Client: The target is a gamma-butyrobetaine hydroxylase-like N-terminal domain-containing protein from Burkholderiaceae: MNVPDSVAIDAVSGTLSMRWPDGSAAQLPSAGLRAACLCAGCRKLKLDGLWSLSRADVKLLDARPTGYGLQLVFDDGHERGIFPWVYLERMAKGELD

The starting antibody Fv, numbered sequentially along each chain, is: VH: QVQLVQSGAEVKKPGSSVKVSCKASGYTSDLYFDSWVRQAPGQGLEYLGYIMPLFDSTNYNEKFKGRVTITADKSTSTAYMELSSLRSEDTAVYYCARLEVDGGGDPTYFVWGQGTMVTVSS VL: DVVMTQSPLSLPVTLGQPASISCRSSQSLLSTVSEPDQNWFQQRPGQSPRRLIYKVSNRDSGVPDRFSGSGSGTDFTLKISRVEAEDVGVYYCMQILGMLFTFGQGTKLEIK

Predicted starting complex, target first:
Amino acid sequence: MNVPDSVAIDAVSGTLSMRWPDGSAAQLPSAGLRAACLCAGCRKLKLDGLWSLSRADVKLLDARPTGYGLQLVFDDGHERGIFPWVYLERMAKGELD
Amino acid sequence: QVQLVQSGAEVKKPGSSVKVSCKASGYTSDLYFDSWVRQAPGQGLEYLGYIMPLFDSTNYNEKFKGRVTITADKSTSTAYMELSSLRSEDTAVYYCARLEVDGGGDPTYFVWGQGTMVTVSS
Amino acid sequence: DVVMTQSPLSLPVTLGQPASISCRSSQSLLSTVSEPDQNWFQQRPGQSPRRLIYKVSNRDSGVPDRFSGSGSGTDFTLKISRVEAEDVGVYYCMQILGMLFTFGQGTKLEIK
């Protein structure tokens, strides 16, 4: 059960809210999601030690579902990151690495 | 571009197991699925399952649960599919296929290995 | 379980004429959370499958513009505007949903 049955964005706070069929739920802040982006560009910058958050108050604008995750769109113009369902679930549980 | 090269054809007896390898080469990100699909002679495509190596996450088609195991070795860029308790109905070409999940606006890549013929005969 | 049903299963076509293949999903799944990633694959005789179309209507790299995909909800269509000899093969629709692949039965395209 690694696919949420509901996804919502609070556009004011930028919080991504998710609920899974087993009744579990999570709210993820926009800046945390922006920092967790795994797109090739963000990964290269992180490996090179050059990555930084564009703004402390970056907001999530949109979440576009795919068959394997969410494409997240941020107000800093970044929209390249697809967050796989398993990654979102692990972020929600605090289980990364 | 990533390329997938699979291990060679195998002839197996009923009741035995087969392990097919799939080695990736070329540039790739860490964010991908390695899936396994088979095709019996003259038949359509049948999904077996996947591994997402970055998260060590697997899922299997219910039809094959208990008989199929999918693994990966990141140090050698190789995925494996093992099918146990073989029957003649398992005679097929087995494909690995990789879906790269890389960048939200960019095209993803979906590439297939050359296939591995597994023949199960008594 | 989702079932993908293709029509027709056999498609004889005259060279240079258009061809159309339909694919129907048994369910309009996860339309509120996750939309299906609907794809088309070509398998030429003796070859591995090759992706033609992803996300309903996007041509994959190196796919001729005579191939186009369309559809929404549960109904999807692959069109070939002018069939060429190299187009002979079997065409599969496929959906990725919850990271599960579901294939249609295949449509065999032949030159008559």

Consultant: All structures and binding effects here are computed estimates that await experimental confirmation.

Client: In the first round, how would you classify the effect of heavy-chain F55G/G103I on binding?

Consultant: Greatly decreased, by prediction. Heavy-chain Phe55 in CDR-H2 originally rests against target Val86, Tyr87 and Arg90, while Gly103 in CDR-H3 forms a backbone hydrogen bond with target Arg80. The variant cannot be placed reliably. Losing the ring or the glycine's flexibility could be responsible.

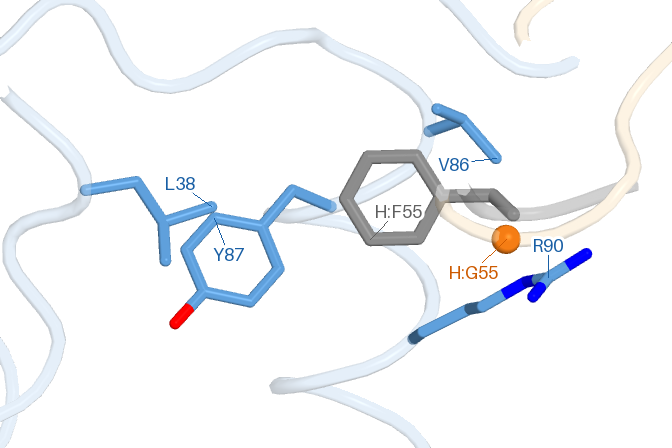
Heavy-chain F55G overlaid on the earlier pose, with the old side chain gray, the new residue orange, and target Leu38, Val86, Tyr87 and Arg90 blue. Only one of the repeated predictions is pictured each time, with dashes for its possible hydrogen bonds; some don't hold up in repeat predictions, and the text doesn't count them.

Client: If I introduce heavy-chain M52L/G104D, does binding go down?

Consultant: Yes, it is predicted to drop. Heavy-chain Leu52 still meets target Pro84, and heavy-chain Asp104 trades glycine's backbone bond to target Arg80 for a salt bridge. However, heavy-chain Asp30 loses its bridge to target Arg43, which may offset that gain.

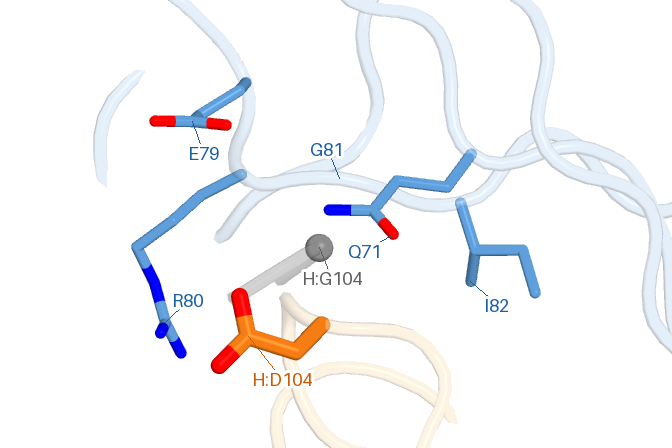
Heavy-chain G104D beside target Glu79, Arg80 and Ile82.

Client: Would heavy-chain F55W with light-chain V33L compromise the hold on the target?

Consultant: Likely so, the predictions say. The bulkier tryptophan reaches target Leu38 but loses the backbone hydrogen bond to target Arg90. In CDR-L1, leucine gives up valine's packing along target Pro4 to Val7. Either loss could matter.

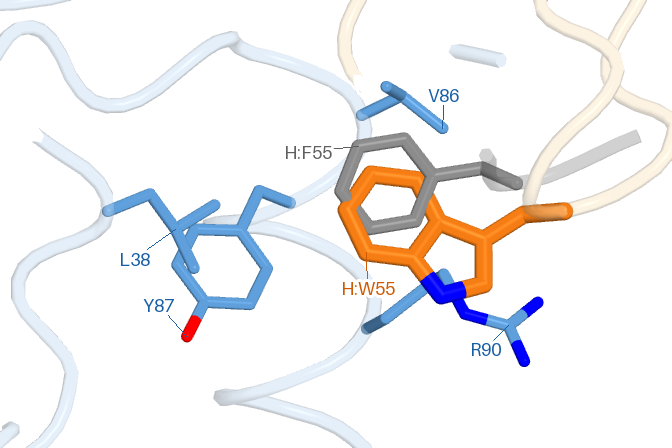
Heavy-chain F55W with target Leu38, Val86, Tyr87 and Arg90.

Client: Is binding increased, decreased or unchanged by light-chain S34Q/E35Y?

Consultant: Essentially unchanged, as modelled. Light-chain Ser34 bonds to the target's Thr66 backbone and contacts its Trp85, whereas glutamine only grazes its Val3. Light-chain Tyr35 settles against target Pro65, which glutamate merely brushed, perhaps compensating.

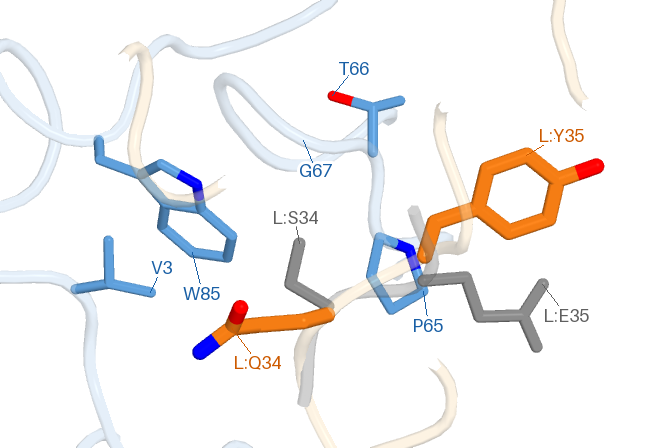
Light-chain S34Q/E35Y near target Val3, Pro65, Thr66 and Trp85.

Client: Does binding fall with heavy-chain M52E/L54M?

Consultant: Yes, computed binding falls. Heavy-chain Met52 covers target Pro84, but glutamate only skims target Val86. Heavy-chain position 54 stays marginal to target Leu38. A charge probably suits this nonpolar patch poorly, though neither substitution is tested alone.

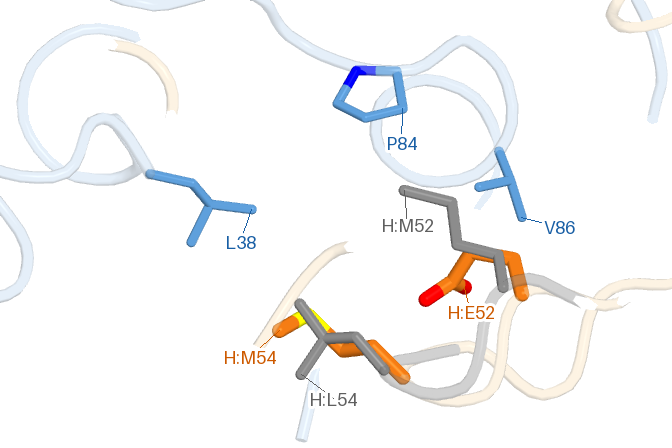
Heavy-chain M52E/L54M with target Leu38, Pro84 and Val86.

Client: Would heavy-chain L99Y with light-chain S34Q loosen the hold?

Consultant: Unlikely; the predicted hold stays about the same. Tyrosine lies against target Tyr68 as leucine did, and glutamine exchanges serine's contacts for target Val3. A few packing contacts disappear elsewhere without evident net cost.

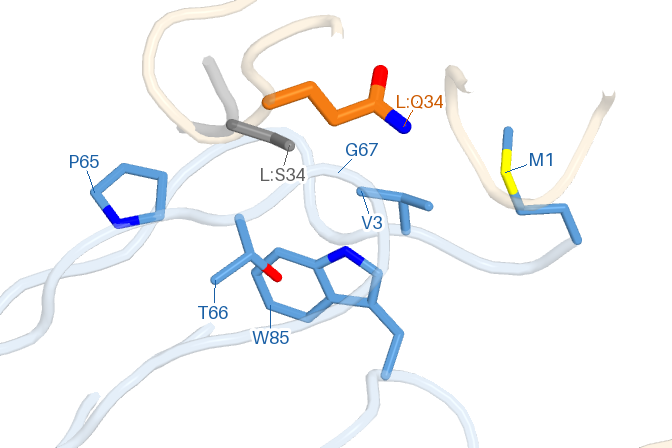
Light-chain S34Q near target Val3, Thr66 and Trp85.

Client: How would you classify heavy-chain F55D/G105W?

Consultant: Predicted binding is sharply decreased, and no dependable pose emerges. Aspartate puts a charge where the ring met target Val86 and Tyr87, while tryptophan adds bulk where glycine brushed target Arg80. Both rounds that remove this aromatic ring fare very badly, suggesting it matters, but each also replaces a CDR-H3 glycine.

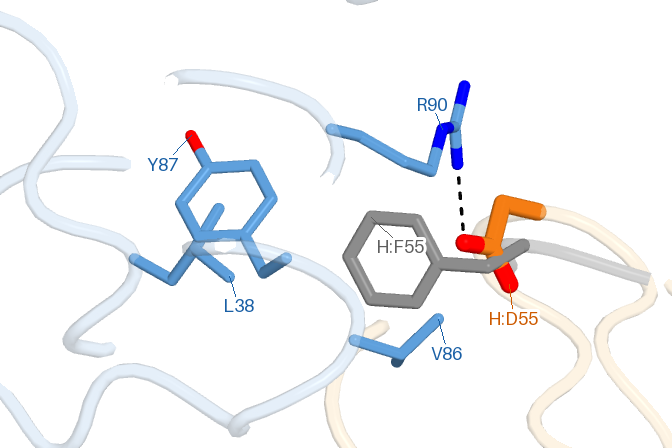
Heavy-chain F55D with target Leu38, Val86, Tyr87 and Arg90.

Client: If I introduce light-chain V33Q/S34Y, does binding go down?

Consultant: No, it is expected to hold steady, and the starting design remains the baseline. Glutamine keeps valine's contact with target Ser6 and bonds to the target's Val7 backbone. Tyrosine spreads over target Val3, Pro4, Val7, Pro65 and Trp85. The wider contact brings no clear benefit.

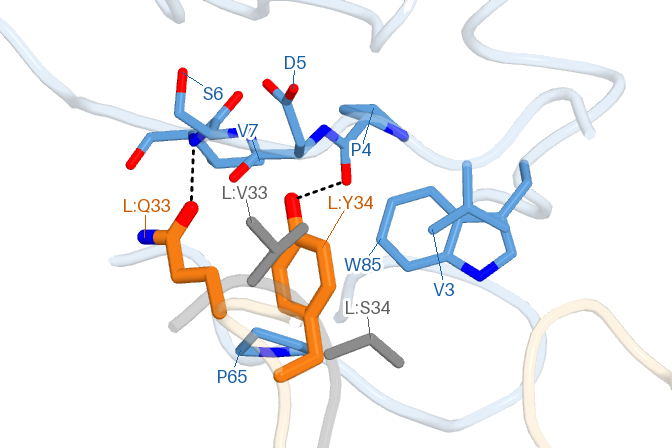
Light-chain V33Q/S34Y beside target Pro4, Ser6, Val7 and Trp85.

Client: Would heavy-chain V101I compromise the hold?

Consultant: Unlikely; the modelled hold tightens, making this the baseline. In CDR-H3, valine touches target Tyr68 and Ile82, while isoleucine keeps only Tyr68. Heavy-chain Phe55 gains target Pro84, and heavy-chain Phe33 loses target Tyr68. The larger branched side chain may fit better, but the contacts don't clearly explain the gain.

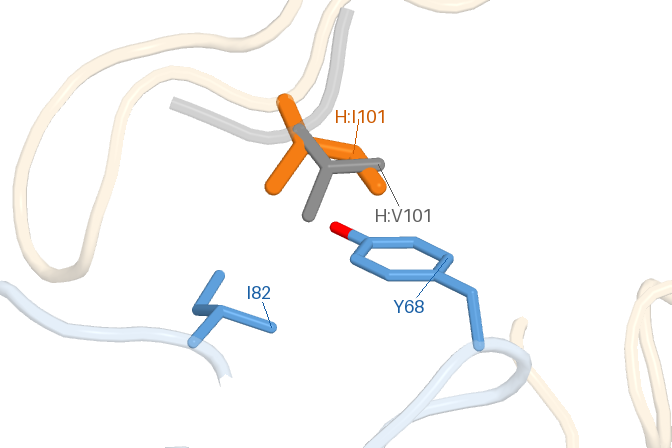
Heavy-chain V101I with target Tyr68 and Ile82.

Client: How would you classify heavy-chain I101V with light-chain I96S?

Consultant: As a large predicted decrease. Valine regains target Ile82 but undoes a favorable substitution. In CDR-L3, serine scarcely reaches target Gly67, where isoleucine packed, and light-chain Met99 loses its backbone bond to that glycine. Both changes plausibly contribute.

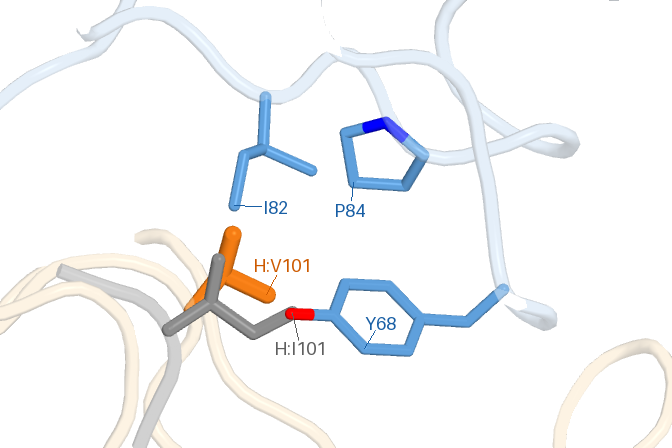
Heavy-chain I101V near target Tyr68, Ile82 and Pro84.

Client: Does binding drop with light-chain V33L/L97E?

Consultant: No, computed binding stays about level, so the baseline stands. This time light-chain Leu33 preserves the packing along target Pro4 to Val7, so leucine can apparently fit there. Light-chain position 97 only grazes target Gly67 either way, which may be why a charge is tolerated.

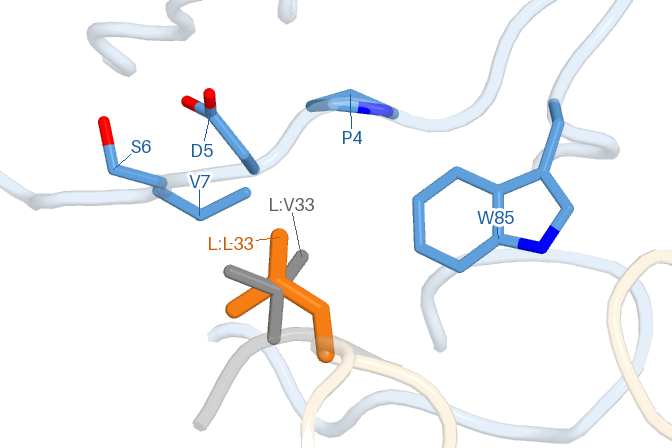
Light-chain V33L along target Pro4, Asp5, Ser6 and Val7.

Client: Would light-chain S31N/M99D weaken the hold?

Consultant: Unlikely; it is predicted to strengthen, and both substitutions join the baseline. Asparagine brushes target Asp5, where serine had no stable contact. Aspartate meets target Asn2, giving up methionine's contacts with target Met1, Gly67 and Tyr68. Heavy-chain Phe33 and light-chain Ile96 now close onto that tyrosine. This rearrangement may help, but neither substitution can be credited alone.

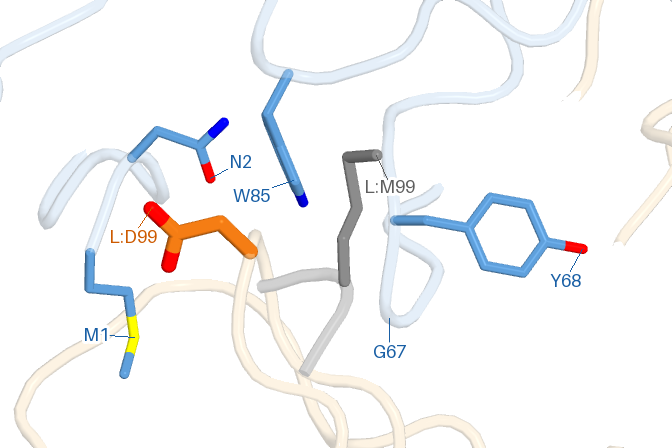
Light-chain M99D with target Met1, Asn2, Gly67 and Tyr68.

Client: Is binding increased, decreased or unchanged by heavy-chain Y109T with light-chain T32S?

Consultant: Increased, by prediction, so both carry forward. Heavy-chain position 109 has no lasting target contact before or after. Light-chain Thr32 sits against target Val3, whereas serine just skims target Asp5. Heavy-chain Asp102 gains packing with target Cys39 and Ala40, so the benefit may be indirect.

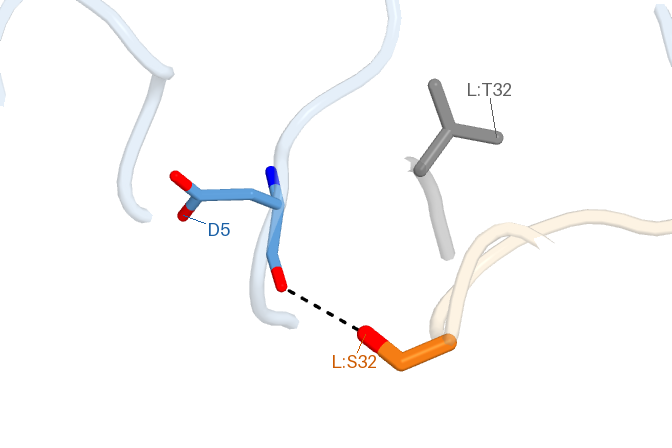
Light-chain T32S near target Asp5, with the old binder overlaid on the new pose.

Client: If I introduce heavy-chain D30E/G103E, does binding go down?

Consultant: Yes, modelled binding drops steeply. In CDR-H1, the longer Glu30 abandons aspartate's salt bridge with target Arg43 for target Cys39 and Ala40, while heavy-chain Asp102 loses its hydrogen bond to that alanine. Heavy-chain Glu103 bridges to target Arg80, which the baseline's glycine only brushes, but apparently cannot make up for the disruption.

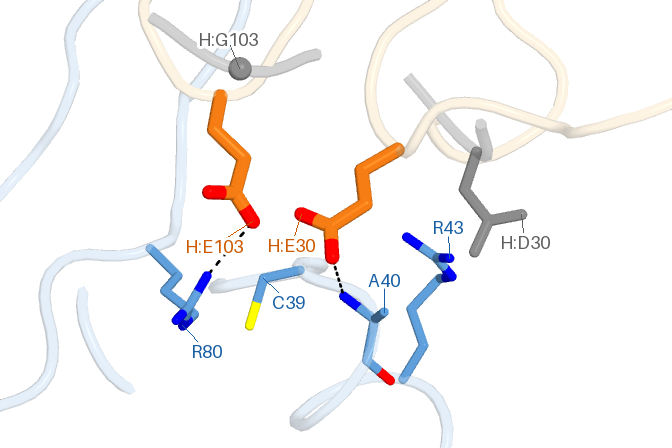
Heavy-chain D30E/G103E with target Cys39, Ala40, Arg43 and Arg80, the old binder overlaid on the new pose.

Client: Would heavy-chain D56G compromise the hold?

Consultant: Yes, that is the prediction. Aspartate only grazes target Arg90, and glycine makes no stable contact. Neighboring heavy-chain Phe55 gains packing against that arginine but loses its backbone bond to it, along with its contact to target Pro84. Glycine may leave CDR-H2 too flexible.

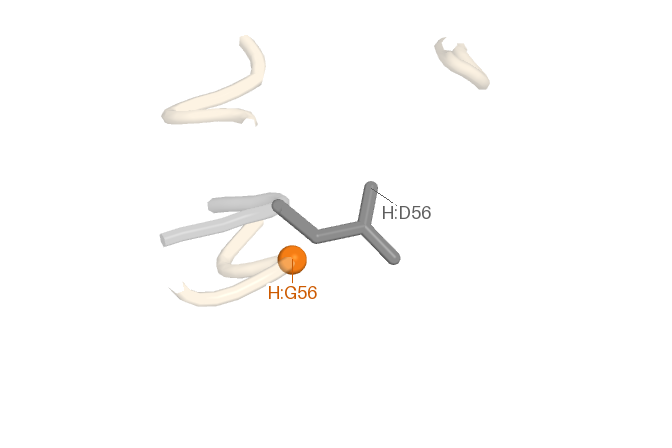
Heavy-chain D56G, with no target residue close enough to draw.

Client: Which design comes out best overall?

Consultant: The one carrying heavy-chain V101I/Y109T and light-chain S31N/T32S/M99D. It is predicted to bind far better than the start, with a confidently modelled interface: VH: QVQLVQSGAEVKKPGSSVKVSCKASGYTSDLYFDSWVRQAPGQGLEYLGYIMPLFDSTNYNEKFKGRVTITADKSTSTAYMELSSLRSEDTAVYYCARLEIDGGGDPTTFVWGQGTMVTVSS VL: DVVMTQSPLSLPVTLGQPASISCRSSQSLLNSVSEPDQNWFQQRPGQSPRRLIYKVSNRDSGVPDRFSGSGSGTDFTLKISRVEAEDVGVYYCMQILGDLFTFGQGTKLEIK

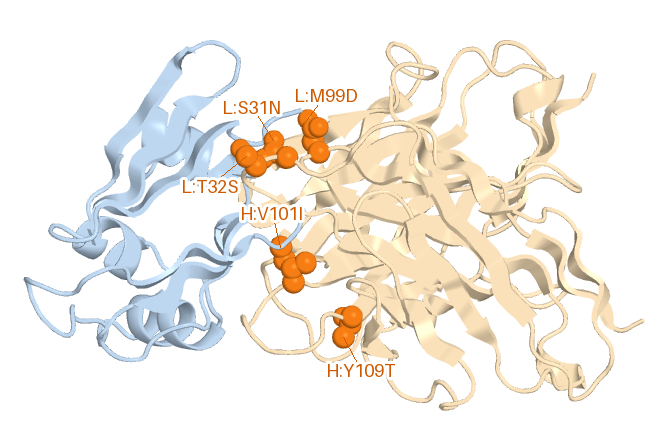
The final complex, with the target pale blue, the binder pale orange and side chains that differ from the start as orange spheres.

Client: So what does this target want from a binder?

Consultant: The predictions favor nonpolar packing at two sites. Target Tyr68 takes heavy-chain Phe33 and Ile101 plus light-chain Ile96, with Ile101 the only improvement shown in isolation. The patch around target Pro84, Val86 and Tyr87 takes heavy-chain Leu31, Met52 and Phe55.

Around these, they favor short acidic side chains: heavy-chain Asp30 for target Arg43, Asp102 for the target's Ala40 backbone and Asp106 for target Arg80, with light-chain Asp99 beside target Asn2. Heavy-chain Gly104 and light-chain Gly98 supply backbone bonds to target Arg80 and Gly67. Light-chain positions 33 to 35 are fairly tolerant.

They disfavor glycine at heavy-chain position 56 and, judging from paired substitutions, replacing heavy-chain Met52, Phe55 or the CDR-H3 glycines, even when that creates a new salt bridge.